# Designing a minibinder against a DUF5615 family PIN-like protein

The target is a DUF5615 family PIN-like protein from Devosia.

Target sequence: MRFLIDAQLPTHLAAHLSAKGCPATHIFEHLDPQAADVEIARLANVLGCCVVSKDADFVALVDRGLLDHTLVQVRLPNLKKPELLLRVDLAWDDVVSAVRRKARIVEIR

Starting binder sequence: SDEAIIDRLIKELEKFVPDPENRDLAKFLIKILKRYKRRLKKLKKKKKDDDDDDDDEEEEEDMRSWLNILIRSIRKLIEEWKEEKQSQLQ

Computed backbone of the complex, before any changes:
């Protein structure tokens, strides 16, 4: 399973997940910072990635059938990087389980 | 070289830009490939200027890993488009 990290999340999150054995990349490696959510969804489908985003607009793309893989919706406030990584780690087993079940959406709270 | 592979894939994708069914995705993939080509050129130039930077080698290897995934996916898509087009021309 592979992950594509949206612009509102730090690039260090992609490195962090990759170090845990979950290949991840950040959209800044692939797209302009102003890329539309539809373009991010296209890239995710081409790369075989689950999108990881704070942007609620991706839920609409799931409803439209435009995401092939699970959406990981981050519903955390703006946290500093160390706390964000900790909160993601605490939820990560549940995320992996949901992705393996092919859930449409999994939330990190 | 990876740049030569990218150039070849762009040429193949351009053949499908006239087709309305595949136009938007073909144009998008061409845009993505051109961005990877620029990134590869930038990393090669950076390596020439600083021989001791291990972070540059890891960054390049990581980017090449994602590029390989992209290349595989694009090749599969082009083959599917070629088969669909051939079936229509019978």
């Amino acid at each position: 399973m592979r992950f594509l990290i949206d612009a509102q999340l730090p690039t260090h999150l992609a490195a962090h997940l990759s170090a845990k054995g979950c290949p991840a990349t950040h959209i800044f490696e692939h797209l302009d910072p102003q890329a539309a959510d539809v373009e991010i969804a296209r890239l995710a489908n081409v790369l075989g990635c689950c999108v990881v985003s704070k942007d609620a607009d991706f839920v609409a793309l799931v409803d439209r059938g435009l995401l092939d893989h699970t959406l990981v919706q981050v519903r955390l406030p703006n946290l500093k990087k160390p706390e964000l990584l900790l909160r993601v780690d605490l939820a990560w087993d549940d995320v992996v389980s949901a992705v393996r079940r092919k859930a449409r959406i999994v939330e990190i709270r | 070289s990876d740049e030569a592979i990218i150039d070849r894939l762009i040429k193949e994708l351009e053949k499908f830009v006239p087709d309305p069914e595949n136009r938007d995705l073909a144009k998008f993939l061409i845009k993505i490939l051109k961005r990877y080509k620029r990134r590869l050129k930038k990393l090669k130039k950076k390596k020439k200027d600083d021989d001791d930077d291990d972070d540059d080698e890891e960054e390049e290897e990581d980017m090449r890993s994602w590029l390989n995934i992209l290349i595989r996916s694009i090749r599969k898509l082009i083959e599917e488009w070629k088969e669909e087009k051939q079936s229509q021309l019978q």

All structures and outcomes here are computed predictions, and no binding has been measured.

## Round 1: F28M, K31Y, W66V, L70A

On binder helix 2, F28 lies against target L31, E39, R42 and L43, and K31 pairs with target E39. On helix 3, W66 covers target R2, P23, A24, T25, L47 and C49, while L70 meets L47. Mutating these four is predicted to weaken binding greatly. No reliable bound arrangement emerges. Lost hydrophobic bulk and a lost salt bridge are plausible, inseparable causes.

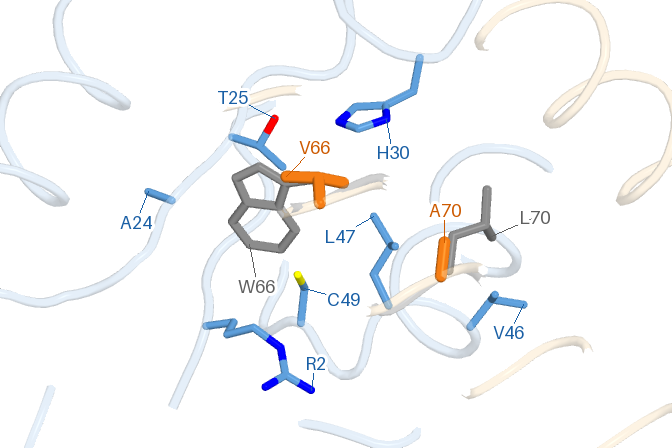
W66V and L70A, overlaid on the parent's pose near target R2, T25 and L47, with old side chains gray, new ones orange and target residues blue. The close-ups each come from a single predicted structure, whose polar contacts are dashed; the text counts only contacts that most of the models share.

## Round 2: K31E, R35H, W66F, I69M

Besides K31 and W66, this round alters binder R35, which hydrogen-bonds to the backbone of target H30 and L31 and pairs with D32, and binder I69, which touches target R2 and L47. Predicted affinity is much lower, and the binder's placement is uncertain. E31 may repel target E39, and phenylalanine offers less surface than tryptophan, but neither effect is isolated.

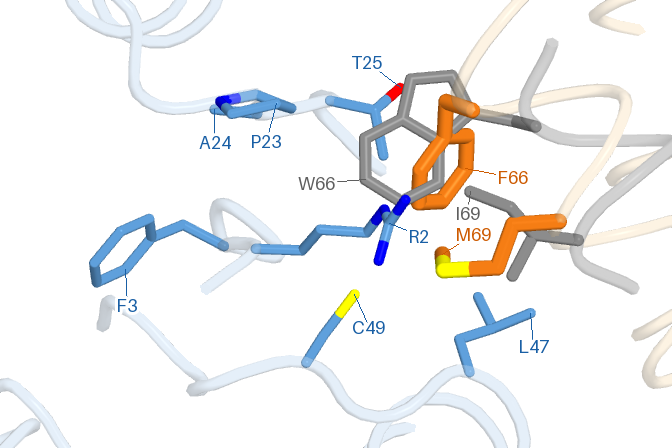
W66F and I69M near target R2, A24 and L47.

## Round 3: R35K, I69H

Binder R35 grips the target's H30–D32 stretch, and I69 rests against target R2 and L47. The pair of mutations is predicted to be damaging. K35 still touches target H30 and L31 but loses the backbone hydrogen bonds and the salt bridge. H69 adds a hydrogen bond to the target's L47 backbone, while binder R72 comes close to the like-charged target R2. The lost bonds or that repulsion may outweigh the gain.

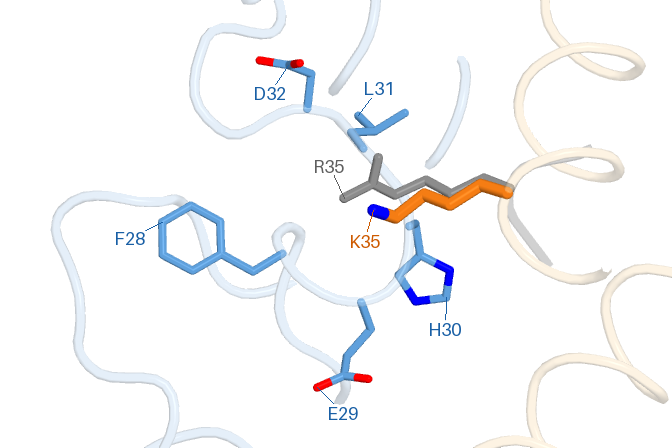
R35K beside target H30, L31 and D32.

## Round 4: F28Y, K31R, R39Q, I69L

Binder F28 and K31 both contact target E39, binder R39 forms a salt bridge with target E29, and I69 meets target R2 and L47. Mild as they look, these mutations are predicted to weaken binding sharply. The complex cannot be modelled with confidence. Removing the charge opposite target E29 or crowding a hydroxyl in near L43 could contribute.

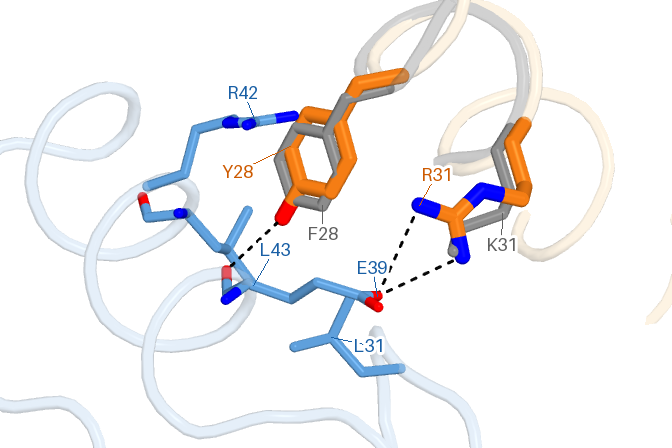
F28Y and K31R near target L31, E39, R42 and L43.

## Round 5: D62H

D62, on binder helix 3, has no consistent contact with the target. Replacing it is predicted to strengthen binding. H62 hydrogen-bonds to target E29, and binder L25 now reaches target R42. Putting a hydrogen-bond donor in place of a negative charge probably suits the nearby glutamate. This variant becomes the parent sequence.

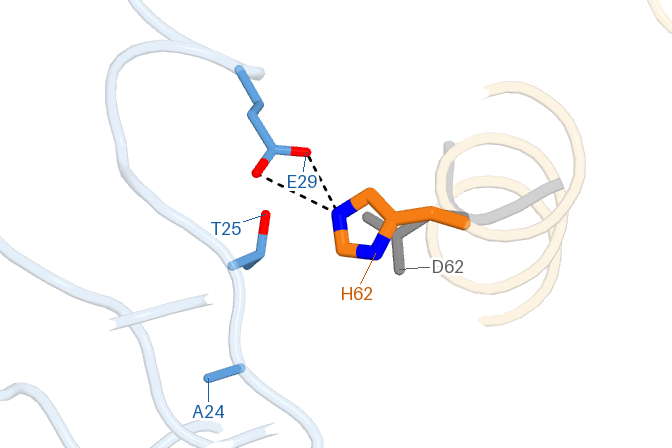
D62H with target A24, T25 and E29.

## Round 6: I32V

Binder I32, on helix 2, makes a hydrophobic contact with target L31. Valine is predicted to be tolerated. It only grazes target H30 and L31, suggesting that isoleucine's extra carbon contributes little here. The parent sequence is retained.

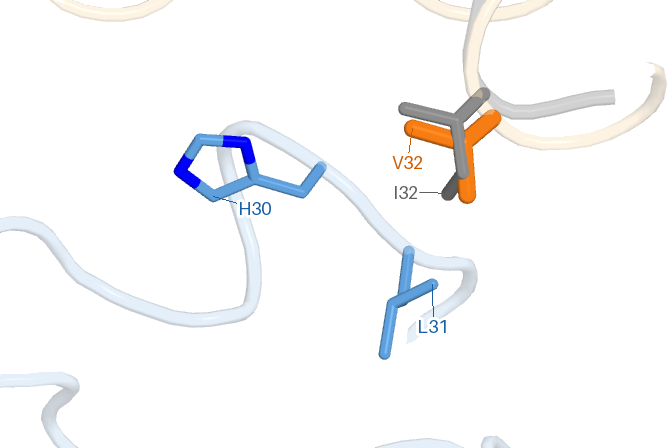
I32V next to target H30 and L31.

## Round 7: Y36H, E84A

Binder Y36 leans against target H30 and hydrogen-bonds to it, while E84, on helix 3, has no lasting target contact. Predicted affinity is higher, and both mutations enter the parent sequence.

H36 keeps the hydrogen bond without the packing, and A84 stays off the target. Binder H62 settles against target E29 and W66 gains a hydrogen bond to the target's A24 backbone, although R35 loses its salt bridge with target D32. The smaller ring may let the helices seat better, but the gain cannot be assigned to either mutation.

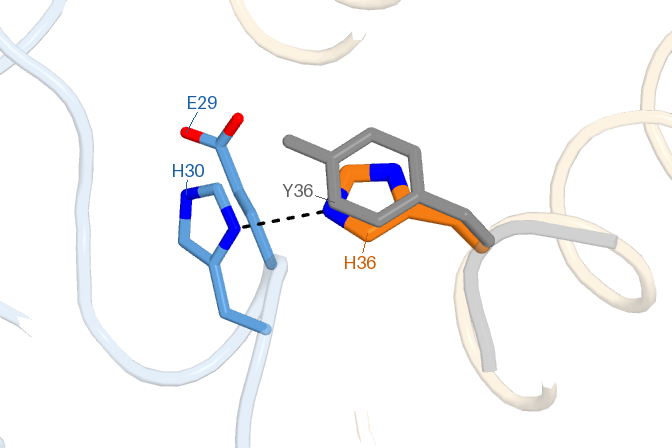
Y36H with target E29 and H30.

## Round 8: R35H

Binder R35 now hydrogen-bonds to the backbone of target F28 and L31 and lies along H30 and L31. Histidine leaves predicted affinity essentially unchanged. It preserves the packing and the bond to target F28, which may be enough without a full positive charge. The mutation is not carried forward.

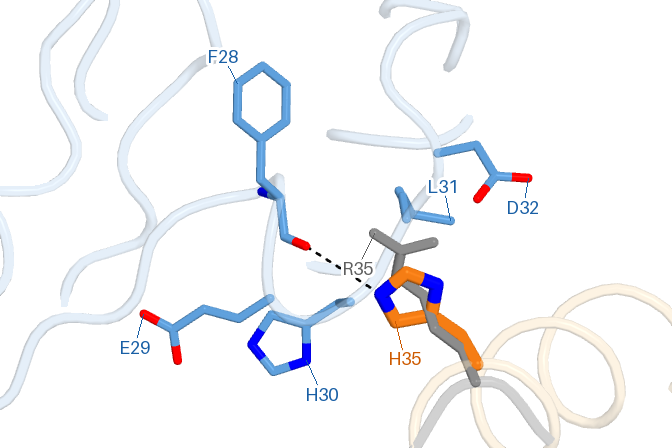
R35H along target F28 to D32.

## Round 9: I32V, H36Y, K48E, H62L

Binder I32 touches target L31, H36 bonds to target H30, and H62 bonds to target E29. K48, on helix 2, makes no regular contact. The combination is predicted to be severely damaging.

L62 loses hold of target E29, although binder R39 regains its salt bridge there. Y36 bonds to and rests against target H30, V32 makes only glancing contacts, and E48 makes none. Giving up both histidines is a likely cause, since each arrived with an improvement.

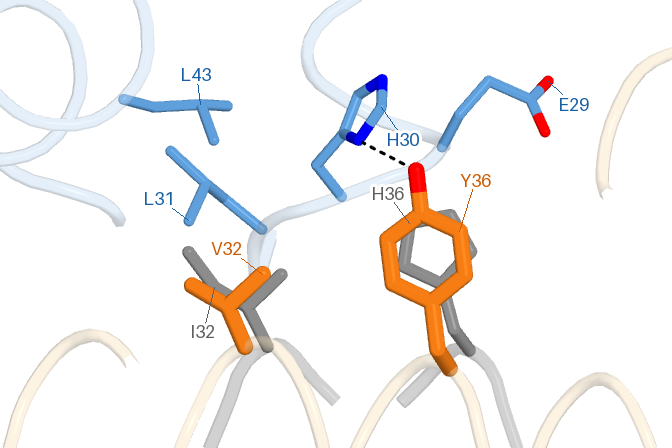
I32V and H36Y near target H30, L31 and L43.

## Round 10: F28Y, H36Y

Binder F28 sits among target L31, E39, R42 and L43, and H36 hydrogen-bonds to target H30. With tyrosine at both positions, predicted affinity is far lower.

Y28 hydrogen-bonds to the backbone of target E39 and L43, and Y36 bonds to target H30. Binder R35 and R39 gain polar contacts too, but I32 leaves target L31, and R35 and W66 lose their bonds to the backbone of target F28 and A24, respectively. The added bulk may shift the binder at a cost the new bonds cannot repay.

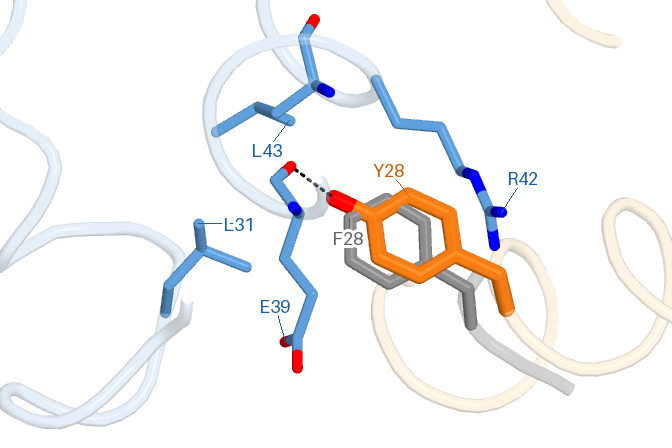
F28Y among target L31, E39, R42 and L43.

## Round 11: I32V

Binder I32, still against target L31, is shortened again, this time with H36 and A84 present. The mutation is predicted to be tolerated. V32 just brushes target H30 and L31, and binder R35 recovers its salt bridge with target D32. These small changes may offset each other, and the parent sequence stands.

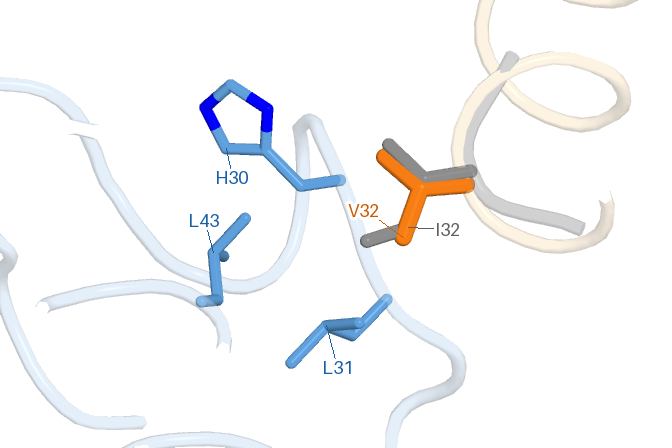
I32V near target H30, L31 and L43.

## Round 12: F28D, R35W, L70T, S73K

Binder F28 occupies the target's L31/L43 patch, R35 bonds to the target backbone, L70 meets target L47, and S73 hydrogen-bonds to the backbone of target V46. Predicted binding hardly changes, so the parent sequence stays.

D28 pairs with target R42 but sits near the like-charged E39. W35 spreads over target H30 to P33 and keeps the bond to F28. T70 makes only faint contact, K73 approaches the positive target R2, and I69 disengages. Binder L25 and L77 reach target V46, and I32 reaches L43. New packing may balance the losses and repulsions.

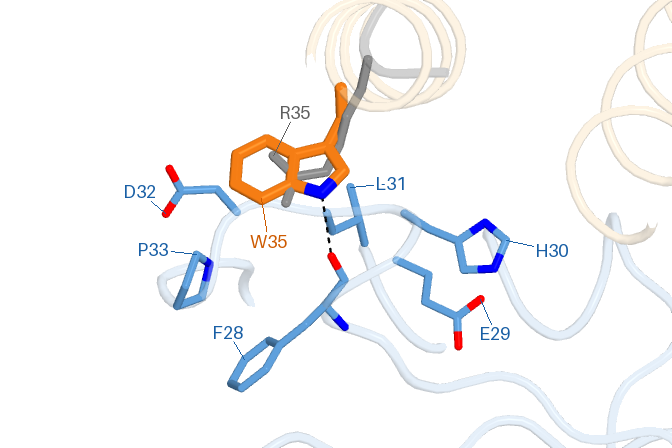
R35W over target F28 to P33.

## Round 13: F28L, I32V, R35H, S73A

Binder F28 and I32 share target L31, R35 bonds to the backbone of target F28 and L31, and S73 bonds to that of V46. Making each smaller is predicted to be advantageous, and this variant becomes the parent sequence.

L28 retains target L31 and E39, while V32 now fits against H30, L31 and L43. H35 spans target E29 to D32, bonding to D32 and the F28 backbone. A73 still touches target V46. Binder K31 gains contact with target L31, and R38 and R39 pair with target D32 and E29, although R39 loses its bond to the E29 backbone and I69 leaves L47. Since I32V and R35H were neutral alone, the smaller side chains may work together to bring helix 2 closer. F28L and S73A are untested individually.

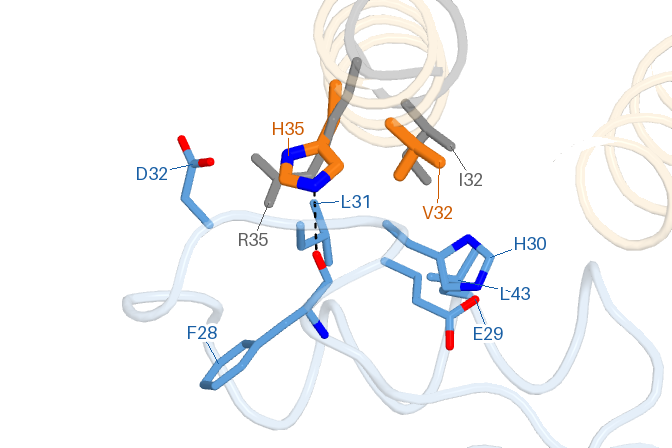
R35H and I32V against target H30, L31, D32 and L43.

## Round 14: E57K

Binder E57, on helix 3, has no persistent target contact. Reversing its charge is predicted to be tolerated. K57 also stays clear of the target, which probably explains the indifference, though binder R39 regains its bond to the target's E29 backbone. The mutation is not kept.

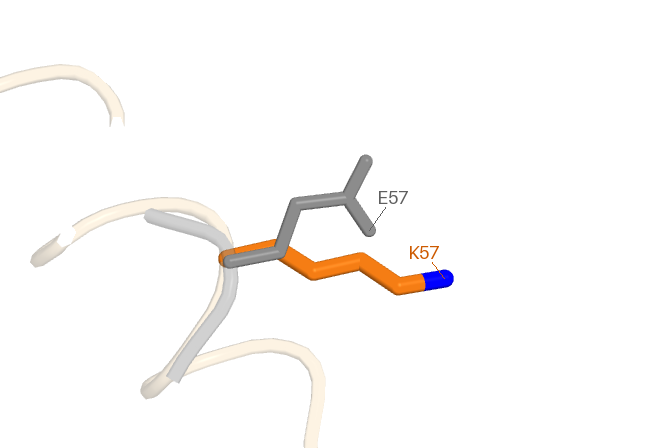
E57K, with no target residue close enough to be drawn.

## Round 15: K31R

Binder K31 touches target L31 and forms a salt bridge with E39. Predicted affinity is about the same with arginine. R31 reproduces both interactions, so either long, positive side chain seems to serve. The parent sequence keeps lysine.

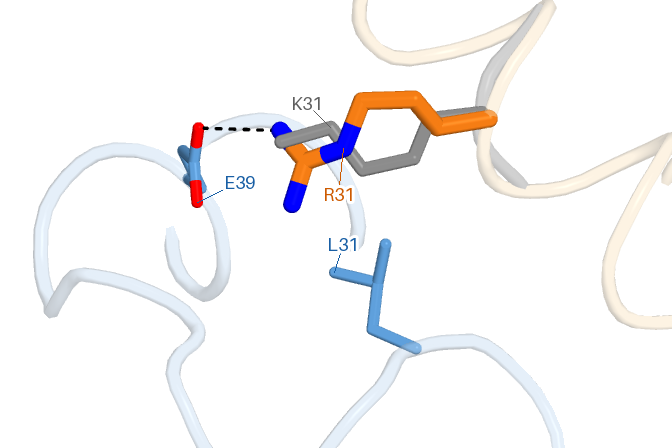
K31R with target L31 and E39.

## Round 16: P18G, Q88G

Neither binder P18, in a loop, nor Q88, near the end of helix 3, engages the target steadily. Two glycines are predicted to leave binding much as it was. They make no contacts either, so any added flexibility appears unimportant to the interface. The parent sequence is unchanged.

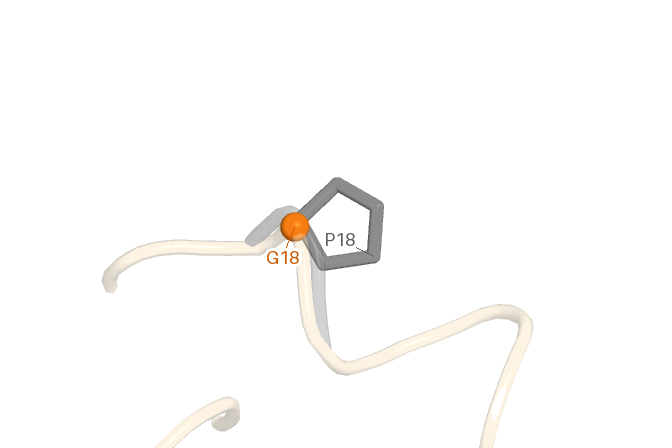
P18G, with no target residue near enough to show.

## Round 17: L25V, L28E, K31H, R38L

On binder helix 2, L25 skims target R42 and V46, L28 touches L31 and E39, K31 pairs with E39, and R38 pairs with D32. These mutations are predicted to weaken binding, and the parent sequence is retained.

E28 gains a salt bridge to target R42 but leaves L31, and V25 only skims R42. H31 and L38 lose the target altogether. Binder V32 also releases target L43, and H35 loses its bond to D32. The new charge pair probably cannot replace the lost salt bridges and packing.

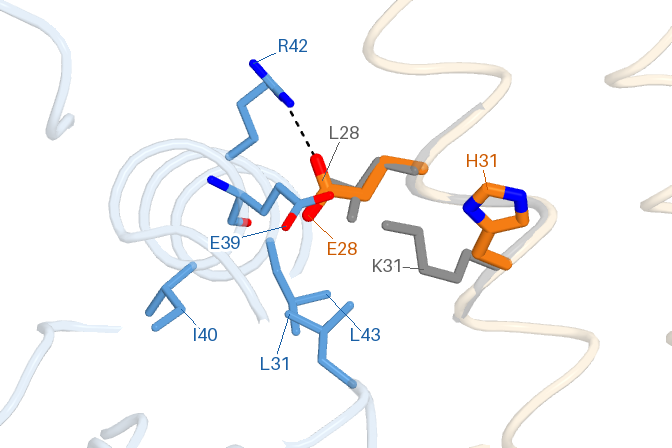
L28E and K31H near target L31, E39 and R42.

## The resulting design

The best design comes from round 13 and carries F28L, I32V, R35H, Y36H, D62H, S73A and E84A. Its predicted binding is much stronger than the starting binder's, and its interface is modelled with confidence.

Final sequence: SDEAIIDRLIKELEKFVPDPENRDLAKLLIKVLKHHKRRLKKLKKKKKDDDDDDDDEEEEEHMRSWLNILIRAIRKLIEEWKEAKQSQLQ

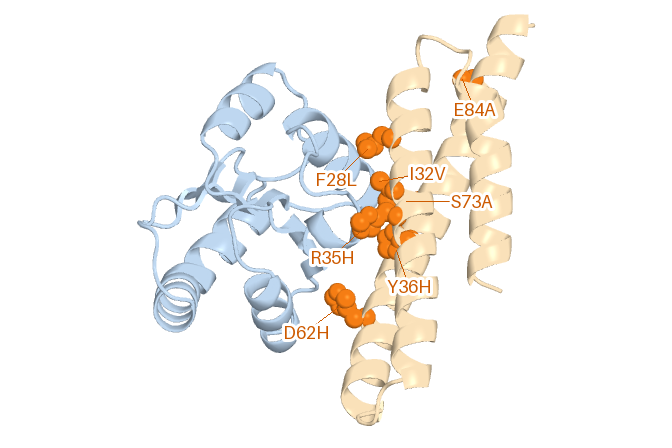
The whole final complex, with the target pale blue, the binder pale orange and side chains that differ from the start as orange spheres.

## What this target wants from a binder

On helix 2, the predictions favor compact hydrophobic side chains: binder L28 and V32 around target L31, and L29 against V46. They favor positive charges facing the target's acids, with lysine or arginine at 31 for E39, R38 for D32 and R39 for E29. Histidines at binder 35, 36 and 62 supply hydrogen bonds along the target's F28–D32 stretch, with H62 the only gain shown by a single mutation.

On helix 3, the favored design keeps W66 spread across target R2, P23–T25, L47 and C49, flanked by I69 at R2, L70 at L47 and a small A73 at V46. Binder positions 18, 57 and 88 appear permissive.

The predictions argue against aspartate at 62. They also caution against tyrosine at 28, a return to tyrosine at 36, a smaller residue at 66, and removing the positive charge at 31, 38 or 39, though those changes were made only in combinations. An added hydrogen bond or salt bridge is a poor guide by itself, since several variants gain one while their predicted affinity falls.